The target is a cyclase/dehydrase from Burkholderiaceae.

Target sequence: MKVIAAAALLSITFNTYAVSNAYDLHLQVNPTAEQFQIIADFKVGLGLCQAVLFIRDYEAAKNFPGIKESKIISRTGNQILVERVVEEQILLIPVQMRSIVEYKEVSDQVLDFKQVSGDAKYYQGSWRLNPEGDGTRFQYRATIELSSLVPYSIAEYFIRNQMTKRFEAMADSATQRNAQKQFICK

Starting minibinder sequence: MVEVSFEDNGIKFRQRLTEDQYEKSRSAFREVAEEGGAEIPEENVDAVLAAVFFLVFFLGADSL

Predicted starting complex, target first:
Amino acid sequence: MKVIAAAALLSITFNTYAVSNAYDLHLQVNPTAEQFQIIADFKVGLGLCQAVLFIRDYEAAKNFPGIKESKIISRTGNQILVERVVEEQILLIPVQMRSIVEYKEVSDQVLDFKQVSGDAKYYQGSWRLNPEGDGTRFQYRATIELSSLVPYSIAEYFIRNQMTKRFEAMADSATQRNAQKQFICK
Amino acid sequence: MVEVSFEDNGIKFRQRLTEDQYEKSRSAFREVAEEGGAEIPEENVDAVLAAVFFLVFFLGADSL
Repeated sequence: MKVIAAAALLSITFNTYAVSNAYDLHLQVNPTAEQFQIIADFKVGLGLCQAVLFIRDYEAAKNFPGIKESKIISRTGNQILVERVVEEQILLIPVQMRSIVEYKEVSDQVLDFKQVSGDAKYYQGSWRLNPEGDGTRFQYRATIELSSLVPYSIAEYFIRNQMTKRFEAMADSATQRNAQKQFICK
Repeated sequence: MVEVSFEDNGIKFRQRLTEDQYEKSRSAFREVAEEGGAEIPEENVDAVLAAVFFLVFFLGADSL
């Protein structure tokens, strides 16, 4: 009992404090029949043009922790296929996976995505970018189909932890690259 | 080598682990399940573990 509480406190300290204060992150994880809906938003101090350049820089994703490769393998009109190699530490084990993500550049403010490798009916969503004050609000909506074997509390725990880490890393990268003047907007 | 796998909802997934990896991942999974108040029958633990690996992979690959 007390050992579990100590581990929980350490986990809470690292994740909760860093994310919720810096970027006004909101995250909802909504279970449905055989799916989870993930709805999130956060604000970054980028203008809209810089935010669009950032989110469409698909190959720069290799610079995120855990992404080993990120390569555009085709571009047909507004449809972009990106191949990624991701290594994640899952339950103390480093596991590596190769996937293909299809992006659709619907407009400057809307980017659709879906997983298209193998049995790819189960992960898709969109980003929407909206100006907000002197920055941009990144809005994320996704649906993931999940095995019925996973209890909702377990699935929510992993979804919440992974998405919080990913959005924080994303916002940190956007902020740092903008401070380094990497985005050229007219 | 230990193989964990699941087949559900038209999805098949399997992951090979060394015995050390299996023991560590299974122990860590049990701690998360207890903290979350989930009881998982022993016969289902390996399949649930495989489904969690599957879930985290796709979240990591697609969210940028």

All structures here, and all verdicts on whether a change helps, harms or preserves binding, are computed rather than measured.

## Candidate 1: Ser25Ala/Asp62Gly

Ser25, in the binder's first helix, rests on target Leu91, while Asp62, in its second helix, lies against target Val101, Gln115 and Tyr123. The Ser25Ala/Asp62Gly variant is predicted to bind about as well as the starting design, which remains the parent sequence. Alanine keeps the Leu91 contact, but glycine only grazes the target, suggesting that the aspartate side chain adds little.

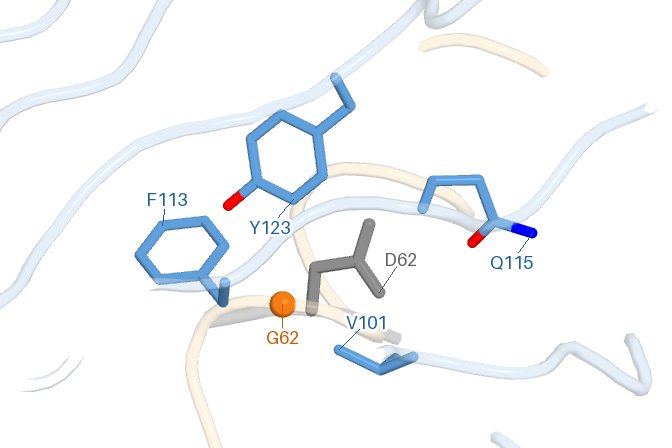
Asp62Gly, with the old side chain in gray, the new residue in orange and target Val101, Phe113, Gln115 and Tyr123 in blue. Only one of the repeated predictions is pictured each time, with dashes for its possible hydrogen bonds; the text counts only contacts that most of the models share.

## Candidate 2: Gln15Leu/Glu35Arg

Gln15, on the binder's second strand, touches target Val95, and Glu35, in its first helix, just brushes target Ala8. The modelled complex with the Gln15Leu/Glu35Arg variant is about as tight as with the parent sequence, so neither replacement is kept. Leucine meets the same valine, and arginine finds no lasting partner, leaving the interface much as it was.

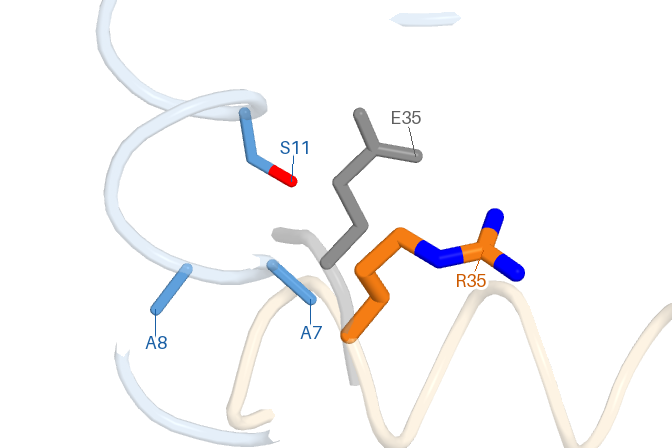
Glu35Arg near target Ala7, Ala8 and Ser11.

## Candidate 3: Asn9Asp/Leu55Tyr

Binder loop residue Asn9 skims target Glu34, Glu145 and Leu146. Leu55, in the second helix, nestles among target Ile144, Leu146, Ala155 and Ile159. All told, the Asn9Asp/Leu55Tyr variant is expected to bind much like the parent sequence, which stays.

Asp9 forms a salt bridge with target Lys121. Tyr55 keeps Leu146 and hydrogen-bonds to the backbone of target Ser147, but leaves its other hydrophobic partners. The polar gains may simply offset the lost packing.

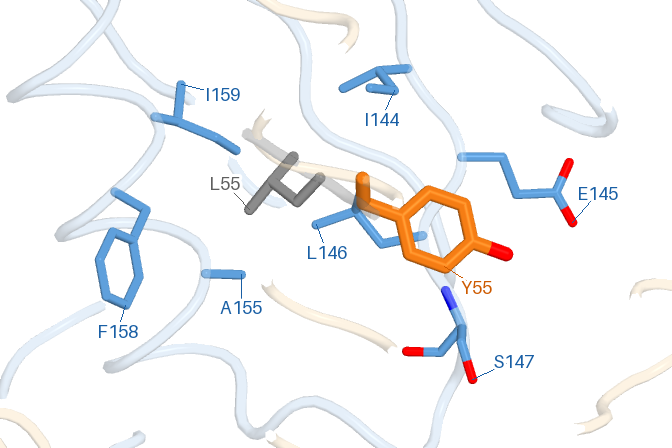
Leu55Tyr among target Ile144, Leu146, Ser147, Ala155 and Ile159.

## Candidate 4: Gly60Ser/Asp62Asn

In the binder's second helix, Gly60 hydrogen-bonds through its backbone to target Arg166, and Asp62 contacts target Val101, Gln115 and Tyr123. The Gly60Ser/Asp62Asn change increases predicted affinity, and this candidate becomes the parent sequence.

Ser60 hydrogen-bonds to target Glu88, while Asn62 stays against Gln115 and Tyr123. A hydroxyl is a good partner for a carboxylate, and a neutral amide is easier to bury than an acid, so either replacement could account for the gain.

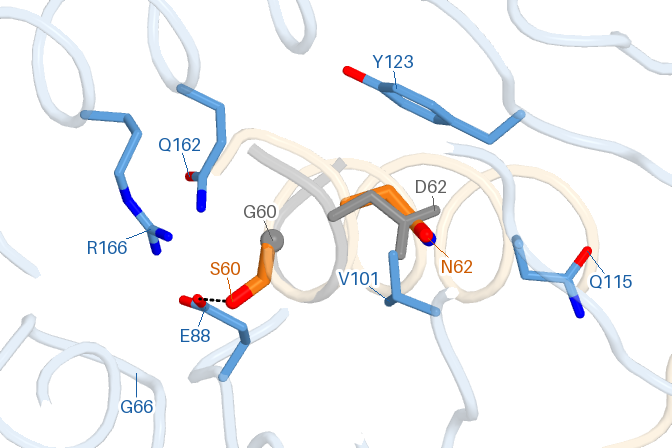
Gly60Ser/Asp62Asn with target Glu88, Val101, Gln115, Tyr123 and Arg166.

## Candidate 5: Asn9Tyr/Ala61Pro

Binder Asn9 now hydrogen-bonds to the backbone of target Leu146, and the backbone of Ala61, in the second helix, bonds to target Arg84. The predicted grip of the Asn9Tyr/Ala61Pro variant loosens, and it is set aside.

The binder shifts on the target, with Tyr9 reaching target Gln115 and Tyr122, and Pro61 lying against target Lys165 and Arg166. Proline lacks the amide hydrogen that helices rely on, so it may distort this turn, although the bulkier loop residue could also contribute.

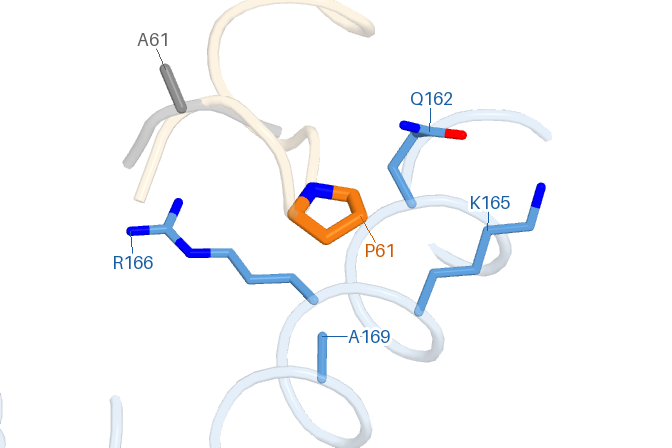
Ala61Pro near target Gln162, Lys165, Arg166 and Ala169, with the old binder laid onto the new pose.

## Candidate 6: Phe6Tyr/Phe58Met

Phe6, on the binder's first strand, leans on target Ser147, and Phe58, in its second helix, contacts target Met97, Gln115 and Tyr122. The Phe6Tyr/Phe58Met variant is predicted to bind better, and both replacements are carried forward.

Tyr6 adds a hydrogen bond to the Ser147 backbone. Met58 keeps Met97 and Gln115 and reaches target Tyr123 and Ile144. The added hydroxyl may anchor the strand, and a flexible chain may fit better than a rigid ring, but their effects cannot be separated.

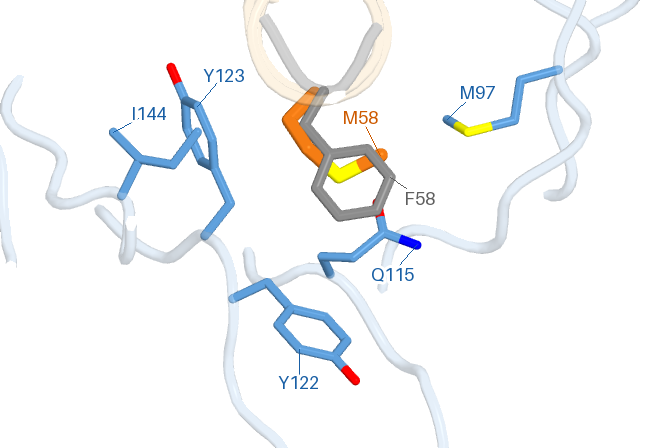
Phe58Met among target Met97, Gln115, Tyr122, Tyr123 and Ile144.

## Candidate 7: Ser25Leu/Ala61Glu

Binder Ser25 touches target Leu91, and binder Ala61 holds its backbone bond to target Arg84. The modelled complex with the Ser25Leu/Ala61Glu variant is far less tight, so the parent sequence stands.

Leu25 meets target Ile93. Glu61 keeps the Arg84 bond, adds one to target Ser99 and presses on target Val101, while binder Tyr6 loses its hydrogen bond. Burying a charge beside valine may cost more than a new bond repays, and either larger side chain could crowd the interface.

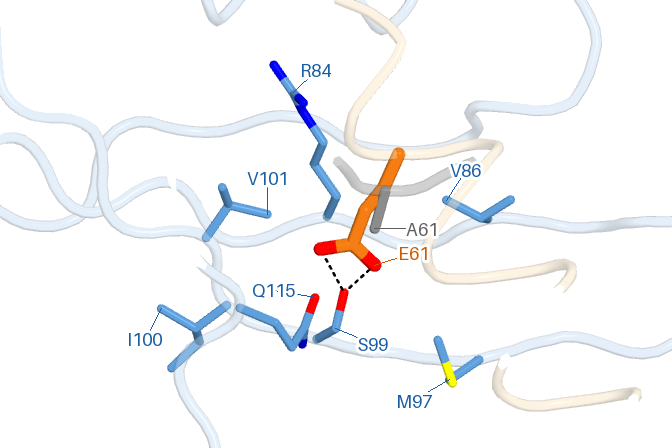
Ala61Glu with target Arg84, Val86, Ser99 and Val101.

## Candidate 8: Phe57Leu

Phe57, in the binder's second helix, lies across target strand residues Val86, Ile90, Val95, Gln96 and Met97. Overall, the Phe57Leu variant is computed to bind far more strongly, and it becomes the parent sequence.

Leucine keeps all these partners except Val86. Elsewhere, binder Ala28, Val32 and Phe53 gain contacts with target Leu92, Phe158 and Ile93, respectively. The credit belongs to this lone replacement, probably because a smaller hydrophobic side chain lets both helices settle against the target.

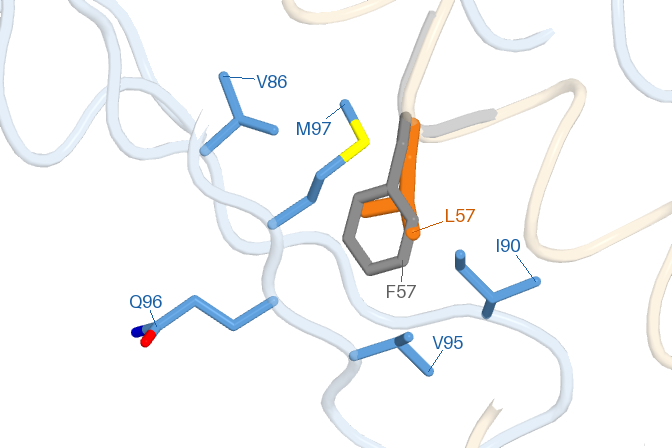
Phe57Leu against target Val86, Ile90, Val95, Gln96 and Met97.

## Candidate 9: Val32Trp/Val56Arg

Val32, in the binder's first helix, touches target Tyr157 and Phe158, while Val56, in the second, touches target Glu88, Ile90 and Phe158. The Val32Trp/Val56Arg change sharply decreases predicted affinity and is dropped.

Trp32 adds target Ile154, and Arg56 makes a salt bridge with Glu88 and hydrogen bonds to target Gln89 and Gln162. However, binder Tyr6 and Asp8 lose contact with target Ser147. The bulky newcomers may make attractive local contacts at the expense of the overall fit.

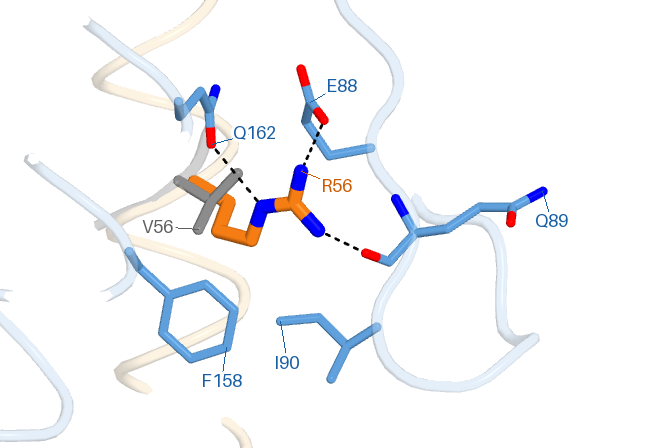
Val56Arg with target Glu88, Gln89, Ile90, Phe158 and Gln162.

## Candidate 10: Phe29Leu/Gly36His

In the binder's first helix, Phe29 rests on target Leu91, and the Gly36 backbone bonds to target Ser153. The predicted grip of the Phe29Leu/Gly36His variant tightens, and both replacements join the parent sequence.

Leu29 still covers Leu91, His36 lies against target Tyr157, and binder Ile40 gains target Ile154. Histidine offers a ring where glycine has no side chain, and leucine may fit more easily than phenylalanine. Either could be responsible.

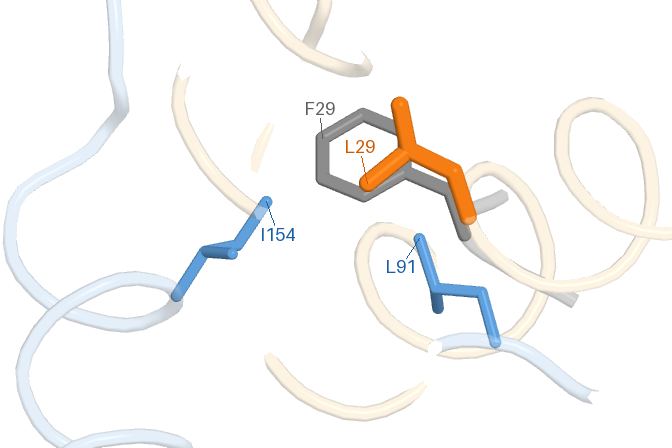
Phe29Leu beside target Leu91 and Ile154.

## Candidate 11: Ile11Leu

Ile11, on the binder's second strand, sits against target Tyr122. The Ile11Leu variant is expected to bind about as well, and the parent sequence is unchanged. Leucine preserves that contact and adds a backbone hydrogen bond to the tyrosine, while binder Leu64 loses target Arg84 and Arg166. Either isomer appears adequate for covering this ring.

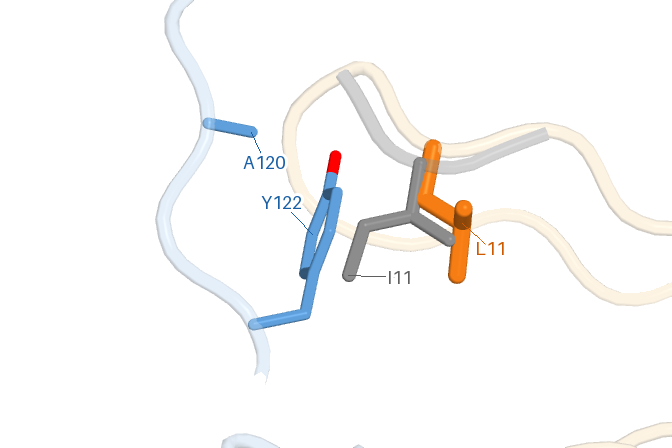
Ile11Leu beside target Ala120 and Tyr122.

## Candidate 12: Gly10Ile/Leu64Tyr

Binder loop residue Gly10 has no stable target contact. The binder's terminal Leu64 sits among target Ala61, Phe64, Ile67, Arg84, Arg166 and Met170, its backbone bonding to target Tyr103 and Trp127. The modelled complex with the Gly10Ile/Leu64Tyr variant is less tight, and the parent sequence is retained.

Tyr64 keeps only target Ala61, Phe64, Met170 and the Tyr103 bond, and Ile10 finds no partner. Tyrosine may be too large for this pocket, or the loop may need glycine's flexibility.

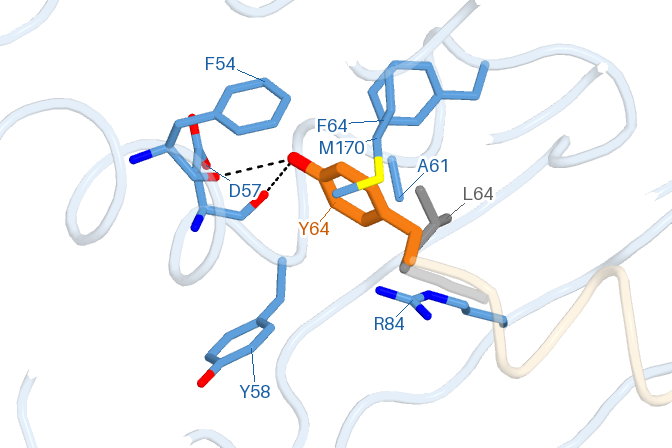
Leu64Tyr among target Ala61, Phe64, Arg84 and Met170.

## Candidate 13: Gln15Val/Ala28Ser

Binder Gln15 contacts target Val95, and Ala28, in the first helix, contacts target Leu91 and Leu92. On balance, the Gln15Val/Ala28Ser variant is predicted to bind much like the parent sequence and is not adopted. Both new residues keep the same partners. Position 15 seems tolerant, accepting glutamine, leucine or valine, and serine is probably small enough to stand in for alanine.

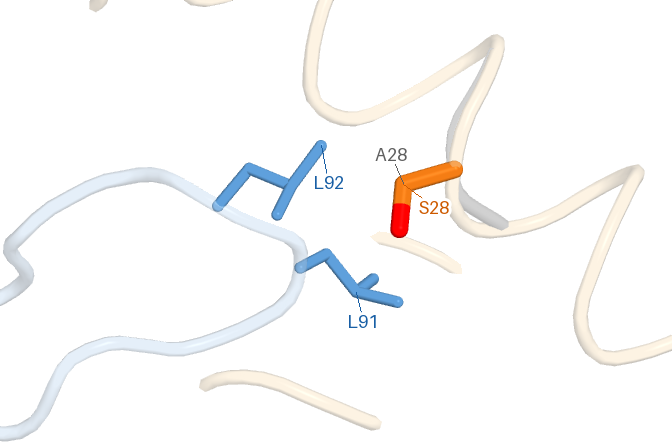
Ala28Ser beside target Leu91 and Leu92.

## Candidate 14: Phe53Ser/Leu55Ile

In the binder's second helix, Phe53 covers target Ile90, Ile93 and Val95, and Leu55 meets target Ile144, Leu146, Ala155 and Ile159. The Phe53Ser/Leu55Ile change greatly decreases computed affinity and is discarded.

Ser53 reaches only Val95, and Ile55 only Leu146 and Ile159. Thinner packing on both hydrophobic patches is the likely cause. Since tyrosine is tolerated at position 55, losing the ring at 53 may matter more, though neither replacement is tested alone.

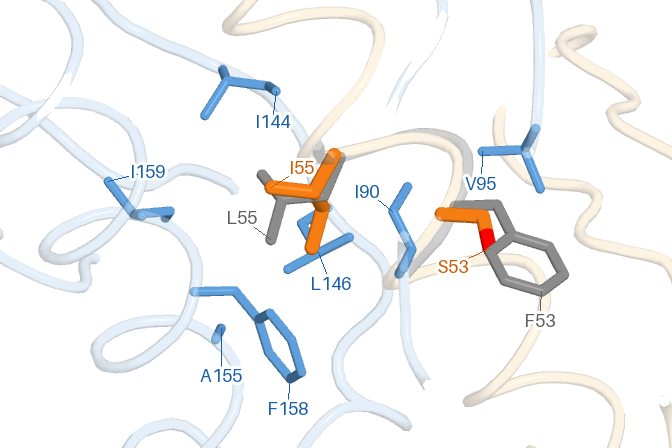
Phe53Ser/Leu55Ile with target Ile90, Val95, Ile144, Leu146, Ala155 and Ile159.

## Candidate 15: Phe53Tyr/Ala61Gly

Binder Phe53 again starts on target Ile90, Ile93 and Val95, with binder Ala61 bonded to target Arg84. The predicted grip of the Phe53Tyr/Ala61Gly variant neither tightens nor loosens appreciably, so the parent sequence stays.

Tyr53 keeps the patch and adds target Leu91, and Gly61 preserves the backbone bond. A similar ring at 53 and a small residue at 61 apparently suffice.

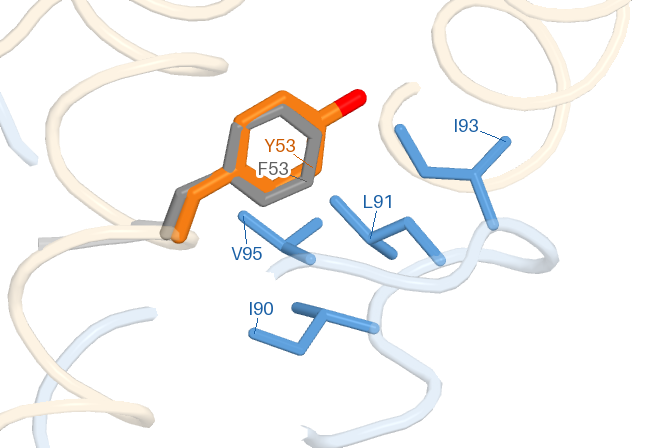
Phe53Tyr against target Ile90, Leu91, Ile93 and Val95.

## Candidate 16: Phe53Trp/Asn62Val

Binder Phe53 covers the same patch, while binder Asn62 touches target Tyr123 and hydrogen-bonds to target Gln115 and, through its backbone, target Tyr140. The Phe53Trp/Asn62Val variant is predicted to bind worse and is not kept.

Trp53 retains the patch and bonds to the backbone of target Ile90. Val62 contacts target Val101, Phe113, Gln115 and Tyr123 but lacks asparagine's hydrogen bonds. That loss, valine's poor fit to helices or tryptophan's bulk could explain the decline.

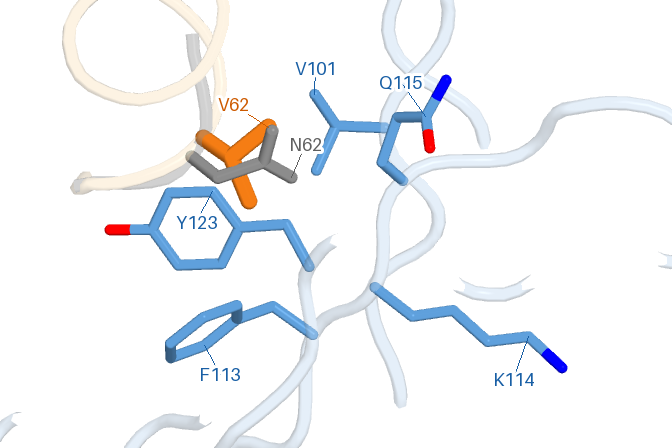
Asn62Val among target Val101, Phe113, Gln115 and Tyr123.

## What the predictions favor

The best design is candidate 10, which carries Phe6Tyr/Phe29Leu/Gly36His/Phe57Leu/Phe58Met/Gly60Ser/Asp62Asn. It is predicted to bind far better than the starting design, and its interface is modelled with confidence.

Final sequence: MVEVSYEDNGIKFRQRLTEDQYEKSRSALREVAEEHGAEIPEENVDAVLAAVFFLVLMLSANSL

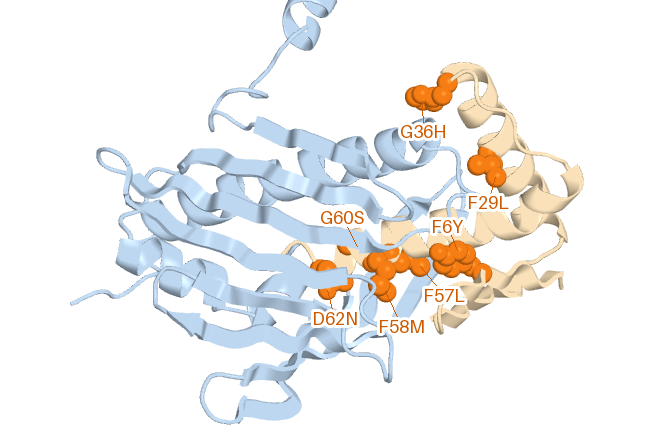
The whole final complex, with the target in pale blue, the binder in pale orange and side chains that differ from the start as orange spheres.

The binder's second helix carries most of the interface. The predictions favor phenylalanine or tyrosine at 53 and leucine at 57 against target Ile90 and Val95, with Leu57 the only gain traced to a single replacement. Binder Leu55, Val56, Met58, Leu59 and the terminal Leu64 complete the hydrophobic packing. Small, neutral polar residues are favored near the helix end, where binder Ser60 bonds to target Glu88 and Arg166, and binder Asn62 to target Gln115.

Around this core, the favored binder has Tyr6 bonding to target Ser147, Leu29 on target Leu91 and His36 against target Tyr157, although each is tested only as part of a pair. Binder positions 11, 15 and 28 tolerate modest changes.

The paired replacements also suggest what to avoid in the binder: proline or glutamate at 61, serine or tryptophan at 53, valine at 62, and extra bulk at 25, 32, 56 or 64. The predictions favor side chains that fit the available space over larger ones that add local contacts while disturbing the rest of the interface.